The binder covered a largely hydrophobic surface of its target, an ATP-binding cassette domain-containing protein from Bacillales. This surface consisted of several beta strands with helices and loops along their borders. The binding outcomes and structures described here came from prediction, and none was measured.

Target sequence: NGESRSHLQSDSWQKQLLYIPQHPYIFDDTLLNNIRFYHPAASHEETARAAASAGLSDLIRNLPGGIDGRIGEGGRALSGGQAQRVALARAFLGNRPILLLDEPTAHLDIETEYEIKETMKDLFENKLVFLATHRLHWMLEMDEIIVLDHGAVAEIGTHDELMAKQGVYAKLVKAQLGERT

Starting minibinder, 67 residues: MKEEFEEEKEKAFKEFSEKYSDKQFLIISEGKESLQEVLDILSKYKNKKFLNLFFYYLSEVIKYKKR

Computed backbone of the complex, before any changes:
């Protein structure tokens, strides 16, 4: 019935969760409206602060009309890094306590990935975060690691605990180190 | 009718989010599981540490948001 179907849309928890996809969608609209899409009542000042936190100040300076300038199909085309920073700005603006991120830097060059990673670390502070990625460099930044193998959970623990177990995680880490050496 | 199921979901979310309010989890795999598949796997994990209902609910929310 309507109650079962509506529970996802009516739950107050949806307001506490933000999903950041691998390929964030950029609307044919202003930068302002793109950032505040999920929070349309946000002021210009709130939106501008979120944009600055996401590292969009250079884009804003160079965009005709600034934060009111148009992006997307009918406006300025964004690089992958800029599009990802828009998605991060949406997250800073909402300041939701639970974040779920799906391969957020997979399509970025290494320099941009590092810059986005630093922005993401600021975003993650004091939040519950689930980051799904193949970038093992995150292992040094995260509290707990969930290792999947053959369609099931193989291991859960800290980096040190999982290395000590010498299981699936340790093999993955050693394989990456062995490839370098 | 829906109130019991919705109450369990709200309780699971609240309990998990409060217990792990500032915990940052890394999810890794050599496989090519989509995020949806990852969440489905986690929702079926028998270790109560992750609260199966919490991940089931998260999986449902993500299906909705992918529109």

The binder's single strand, residues 24 to 29, lay between two target strands and formed backbone hydrogen bonds with both, while its three helices covered the neighboring surface. Each candidate was made by swapping residues in the template, meaning the best binder design up to that point.

The first candidate carried Gln24Leu. At the start of the binder strand, the glutamine had hydrogen-bonded to the backbone of target Phe124 and rested against Val129 and Met142. Predicted affinity was far lower, and no reliable binding pose emerged. Leucine cannot donate a side-chain hydrogen bond, so it probably left a polar backbone group on the target unsatisfied.

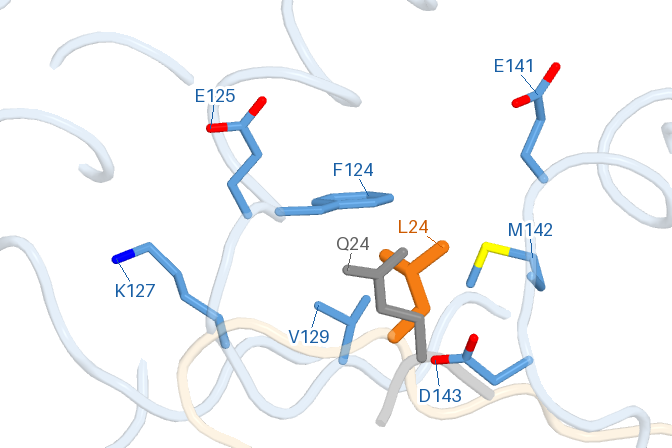
Gln24Leu laid onto the template's pose, with the old side chain gray, the new one orange, and target residues including Phe124, Val129 and Met142 blue. Here and below, any dashes link polar atoms that lie close in one sampled model; the discussion ignores those that don't recur across predictions.

Tyr20Leu+Leu26Trp+Ile41Tyr+Phe54Trp altered the strand and every helix. Binder Leu26 had nestled among target Leu131, Trp138, Met139, Met142 and Ile145. Binder Tyr20 had grazed target Leu128, Ile41 had met target Leu148, Gly151 and Ala152, and Phe54 had met target Phe130. Predicted affinity fell sharply, and the binder could not be placed with confidence. Tryptophan may have overfilled the pocket at position 26, although no swap was isolated.

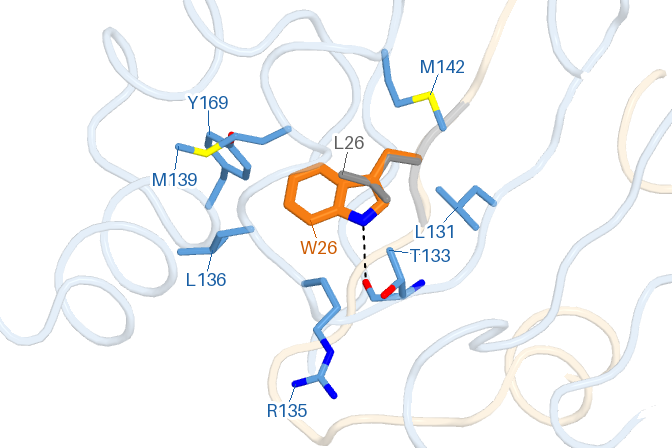
Leu26Trp among target Leu131, Met139 and Met142.

In the first helix, Glu10Trp replaced a glutamate that only brushed target Ser12 and Trp13. Predicted affinity was about the same, and the template stayed. The new ring did lie against target Trp13, but extra contact at this edge apparently added little.

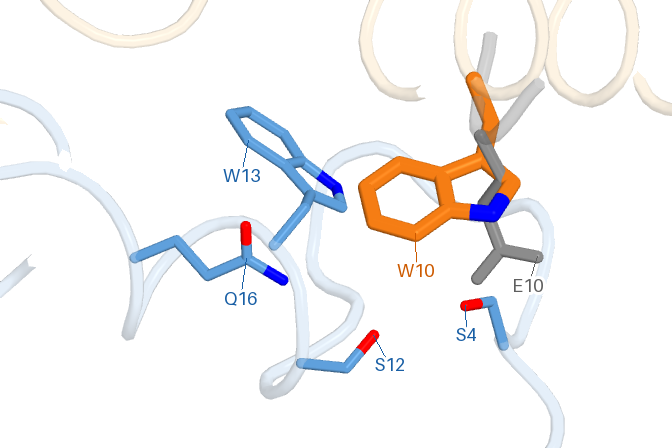
Glu10Trp beside target Ser12, Trp13 and Gln16.

Ser29Val+Val38Tyr changed the end of the strand and the second helix. Both old residues had touched target Leu148, and the serine's backbone had bonded to target His134. The pair left predicted affinity essentially unchanged and was not kept. The valine paired with target Thr133 and the tyrosine reached Ala132, but binder Glu30 and Ile41 lost contacts, so gains and losses may have cancelled.

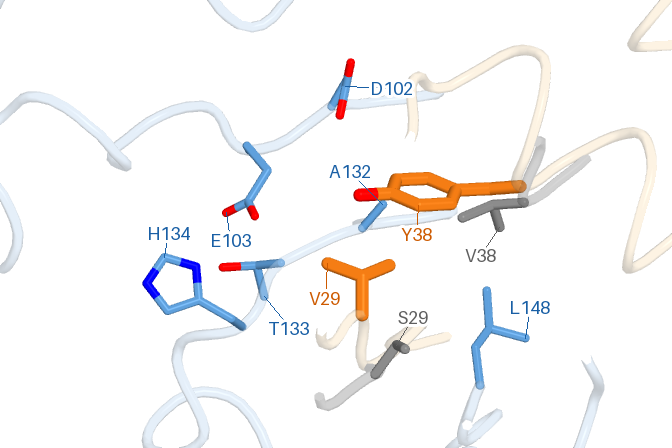
Ser29Val+Val38Tyr near target Ala132, Thr133, His134 and Leu148.

Gln24Val+Tyr45Phe exchanged the glutamine bonded to target Phe124, along with a loop tyrosine lying on target Val153 and Ile156. The result was a much lower predicted affinity, with no dependable pose. Valine, like leucine, has no side-chain donor, making position 24 the likelier cause, though the loop swap could have contributed.

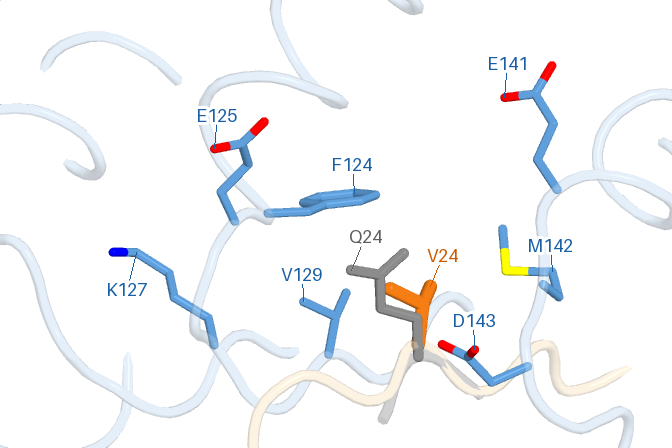
Gln24Val beside target Phe124, Val129 and Met142.

Phe50Tyr+Tyr57Ala lay in the third helix, where the phenylalanine had contacted target Ile146 and Ile156, and the tyrosine target Trp13. Predicted affinity was higher, and this candidate became the template. Binder Tyr50 had no stable target contact, while Ala57 still touched target Trp13. The contacts alone did not explain the gain, but a small residue at 57 may have let the helix settle more comfortably.

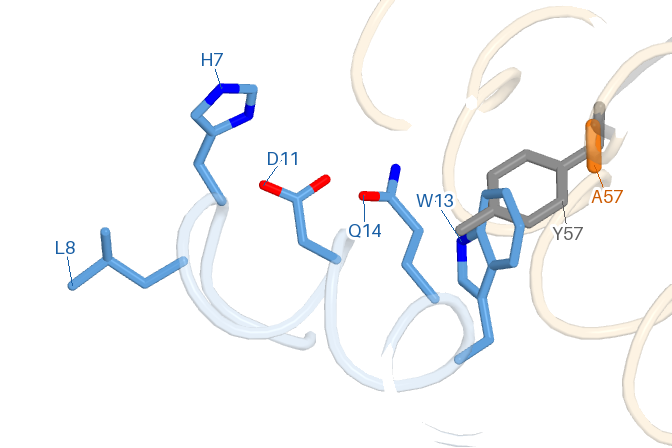
Tyr57Ala near target Leu8, Trp13 and Gln14.

Next came Leu26Lys+Ile28Phe+Ser29Tyr+Leu42Trp. Binder Leu26 had filled the pocket around target Met139, and Ile28 had touched target Leu136, Ile145, Val147 and Tyr169. Binder Ser29 and Leu42 had met target Leu148 and Ile146, respectively. Predicted affinity dropped steeply, and no convincing complex formed. Burying a lysine among hydrocarbons is costly, and the added rings may have crowded the interface, but these effects could not be separated.

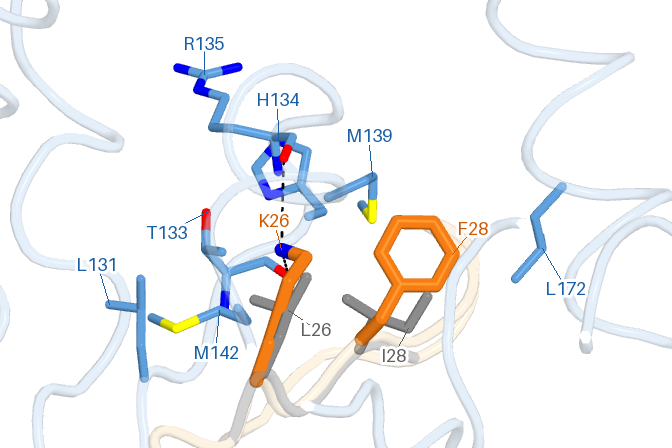
Leu26Lys+Ile28Phe amid target Leu131, Thr133, Met139 and Met142.

Gln24Lys replaced only the glutamine that bonded to the backbone of target Phe124. Predicted affinity held level, so the template was unchanged. The lysine bonded to the backbones of both Phe124 and Lys127 on the target and kept the contacts with Val129 and Met142. A long side chain ending in a donor could apparently do glutamine's job, which leucine could not.

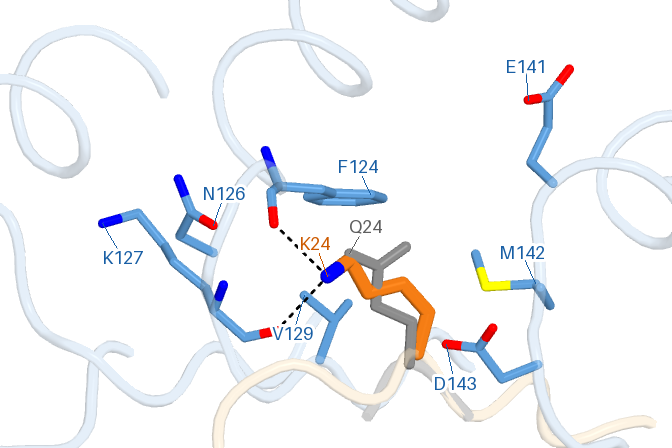
Gln24Lys with target Phe124, Lys127 and Asp143.

In Glu7Asp+Phe25Lys+Glu30Gln+Tyr45Trp, the strand's phenylalanine had lain against target Leu128, Phe130, Glu144 and Ile146. Binder Glu7 had no lasting contact, Glu30 had been near target Asp149 and Leu172, and Tyr45 had covered target Val153 and Ile156. This candidate had far lower predicted affinity and no trustworthy pose. Putting a charge in place of a central aromatic ring was a plausible cause, though it was not tested alone.

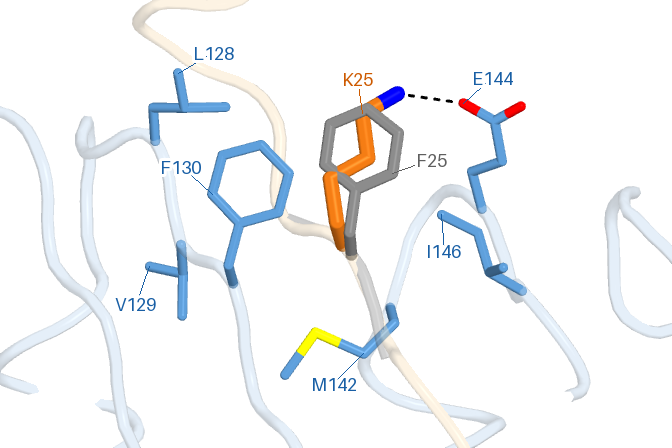
Phe25Lys facing target Leu128, Phe130 and Ile146.

Tyr20Phe+Phe25Leu+Ile28Val+Lys65Val involved the same phenylalanine and the strand isoleucine beside target Ile145 and Tyr169. Binder Tyr20 had skimmed target Leu128, and Lys65 had touched target Tyr19, close to Arg96. Predicted affinity was much lower. Binder Leu25 no longer reached target Leu128 or Ile146, and Val28 lost target Ile145 and Tyr169. Backbone pairing survived at both positions, suggesting that the strand also needed side chains large enough to fill the space around it.

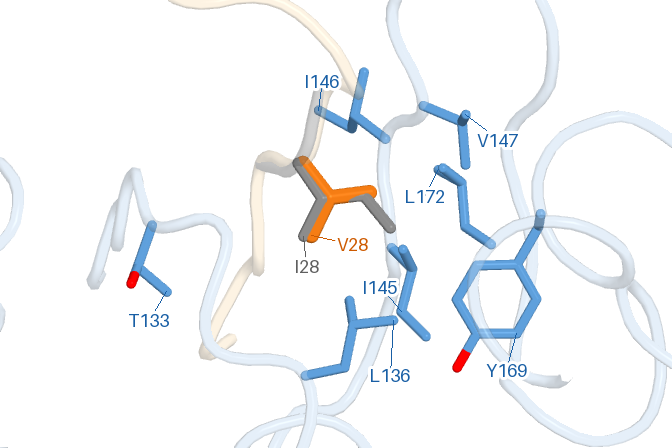
Ile28Val near target Leu136, Ile145, Val147 and Tyr169.

Gln24Lys+Ile28Leu changed the donor to target Phe124 and the isoleucine lodged among target Leu136, Ile145, Val147 and Tyr169. There was no appreciable change in predicted affinity, and the pair was set aside. The lysine again added a bond to target Lys127, and the leucine kept isoleucine's partners. Contacts lost by binder Phe25, Ser29 and Glu30 may have offset any benefit.

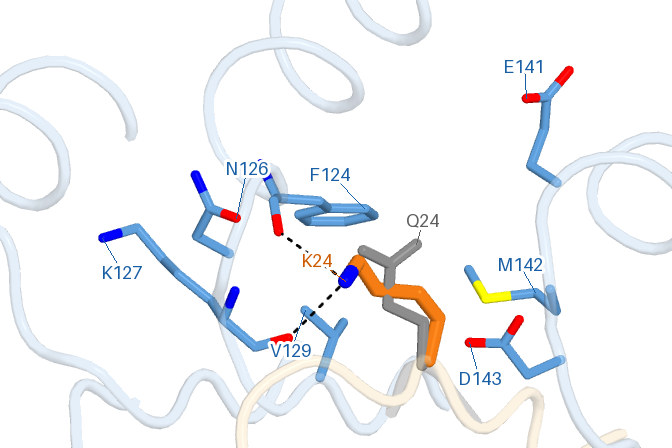
Gln24Lys alongside target Phe124, Lys127 and Met142.

Ser21Lys+Gln24Lys+Val38Ser+Lys65Tyr spanned much of the binder. The loop serine had paired with the backbone of target Leu128, the glutamine had bonded to target Phe124, and the valine had touched target Leu148. Binder Lys65 had rested on target Tyr19, near the like charge of Arg96. Predicted affinity rose, and all four swaps entered the template.

Binder Tyr65 hydrogen-bonded to target Arg96 and the backbone of Leu17, and lay against Tyr19 and Tyr38. Binder Lys24 added its bond to target Lys127, while Lys21 and Ser38 made little or no contact. Trading charge repulsion for hydrogen bonds at 65 was a reasonable explanation, particularly as Gln24Lys alone had been neutral, but the gain belonged to the group.

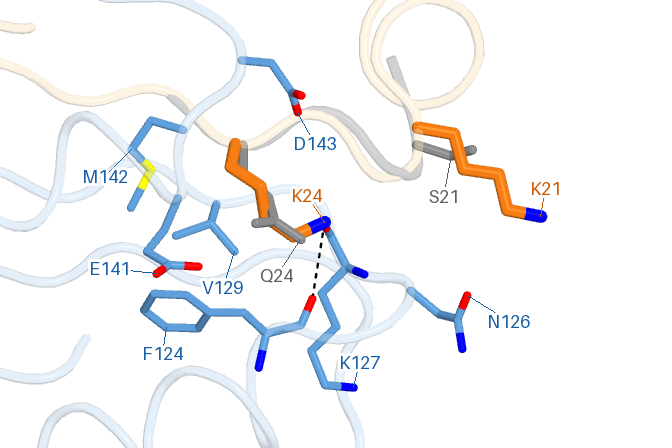
Ser21Lys+Gln24Lys near target Phe124, Asn126, Lys127 and Asp143.

Leu35Tyr changed a second-helix leucine seated among target Tyr19, Leu100, Leu101, Asp102 and Ala132. Predicted affinity came out far lower. The tyrosine kept all these partners except Leu101, so the contacts hardly explained so large a loss. Its longer, polar-tipped ring probably fitted the site poorly.

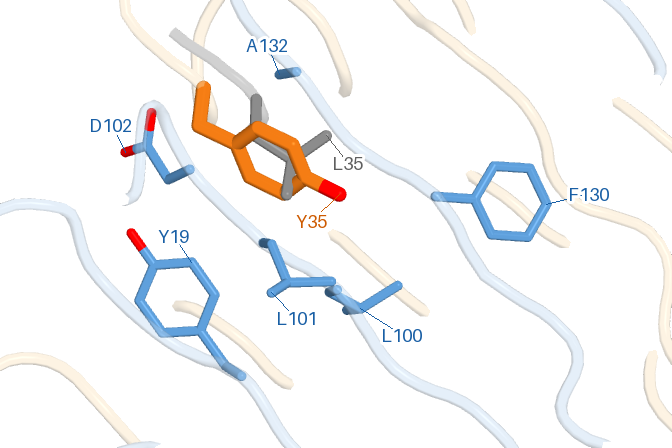
Leu35Tyr among target Tyr19, Leu100, Asp102 and Ala132.

Leu35Asn put a small polar residue in place of that same leucine, next to target Tyr19 and Leu100. Again predicted affinity fell a long way. The asparagine lost the whole patch and only grazed target His134. Together, these single swaps suggested that the site needed both leucine's size and its hydrophobic character.

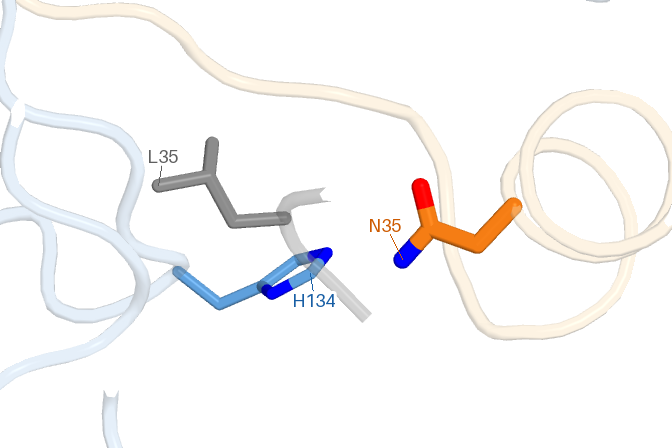
Leu35Asn near target His134, with the old binder laid onto the new pose.

Ile41Leu+Leu58Asn affected two helices. The isoleucine had contacted target Leu148, Gly151 and Ala152, and the leucine target Leu17, Leu100 and Phe130. Lower predicted affinity followed. Binder Leu41 retained only target Gly151, while Asn58 scarcely reached target Leu17 and Leu100. Hydrophobic packing thinned at both places, and either could have been responsible.

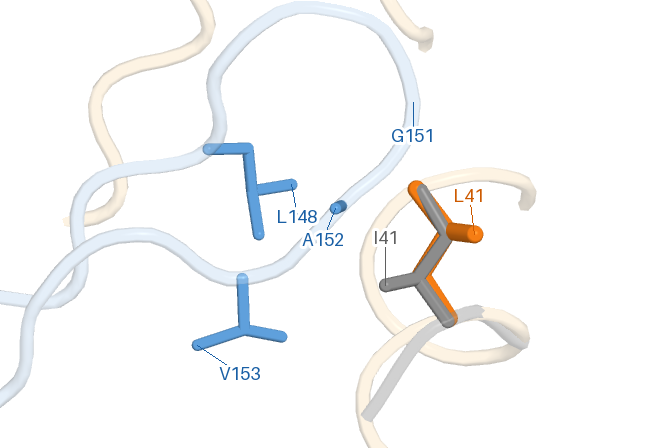
Ile41Leu beside target Leu148, Gly151 and Ala152.

Another candidate combined Glu10Asp+Lys24Glu+Glu33Asp+Ile62Leu. In the template, binder Glu10 had bonded to target Trp13, Lys24 to the backbones of target Phe124 and Lys127, and Glu33 to that of target Gly151. Binder Ile62 had touched target Tyr19 and Leu100. Predicted affinity declined. Binder Asp10 kept its bond, but the side-chain bonds at 24 and 33 disappeared, and Leu62 lost target Leu100. Binder Glu24 also brought a negative charge close to target Asp143. This fitted a preference for a donor at 24 without proving it.

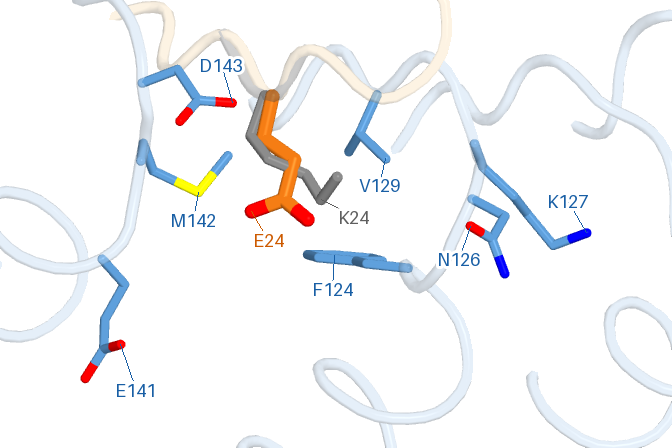
Lys24Glu near target Phe124, Lys127 and Asp143.

Ala57Phe put a ring where the third helix's alanine had touched target Trp13. The swap lowered predicted affinity. Phenylalanine contacted the same tryptophan and gained no new partner. This isolated change supported the idea that a small side chain suited position 57, as the earlier removal of tyrosine had hinted.

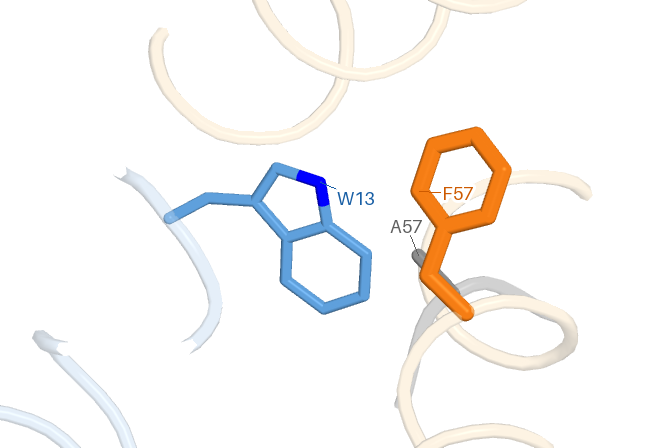
Ala57Phe against target Trp13.

Ile28Leu exchanged the strand isoleucine, whose side chain in this template touched target Leu136 and Tyr169. Predicted affinity was higher, and the swap was kept. The leucine met target Ile145 and Tyr169 with its backbone pairing intact, and binder Ile27 gained contact with target Leu148. Moving the side-chain branch away from the backbone may have eased the strand's fit. The same swap had been neutral alongside Gln24Lys in an earlier template, so its benefit seemed to depend on context.

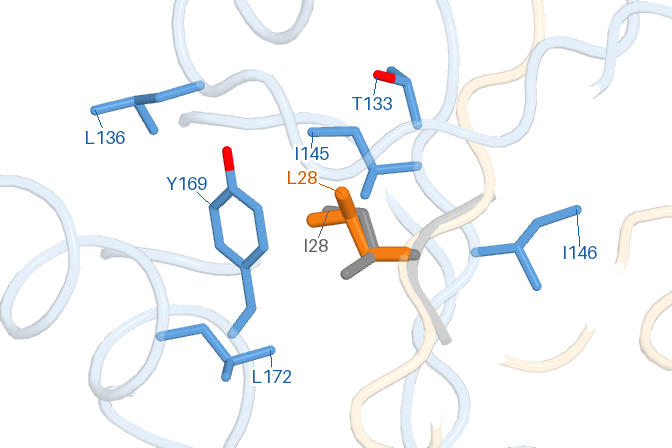
Ile28Leu among target Leu136, Ile145 and Tyr169.

The best design overall carried Ser21Lys+Gln24Lys+Ile28Leu+Val38Ser+Phe50Tyr+Tyr57Ala+Lys65Tyr. Its predicted affinity was far higher than that of the starting binder, and its interface was modelled with confidence.

Final sequence: MKEEFEEEKEKAFKEFSEKYKDKKFLILSEGKESLQESLDILSKYKNKKYLNLFFYALSEVIKYYKR

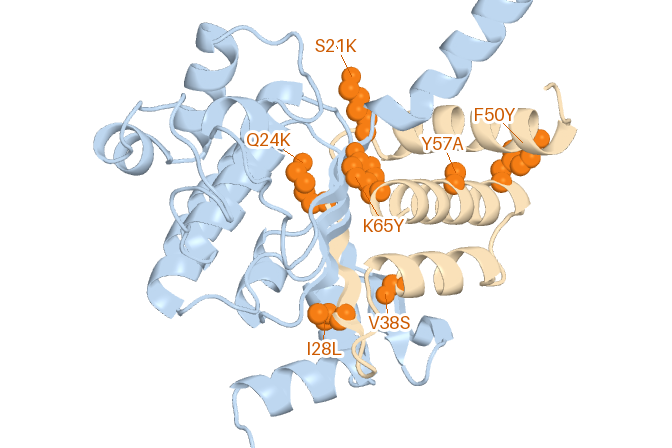
The whole final complex, with the target pale blue, the binder pale orange, and side chains that differ from the start as orange spheres.

The predictions favored a binder whose strand paired with the target on both sides and carried closely fitting hydrophobic side chains: phenylalanine at 25, leucine at 26, the unvaried isoleucine at 27 and, in the final setting, leucine at 28. Binder position 24 was best served by a long hydrogen-bond donor, glutamine or lysine. On the helices, the clearest preferences were leucine at 35 and a small residue at 57. Evidence from combined swaps also favored isoleucine at 41, leucine at 58, and tyrosine at 65 beside target Tyr19 and Arg96.

The predictions disfavored an aliphatic residue at binder position 24, tyrosine or asparagine at 35, and an aromatic ring at 57. With less certainty, because the swaps came in groups, they also argued against an acid at 24, a charge at 25 or 26, bulky rings at 26 or 28, and smaller side chains at 25 or 28.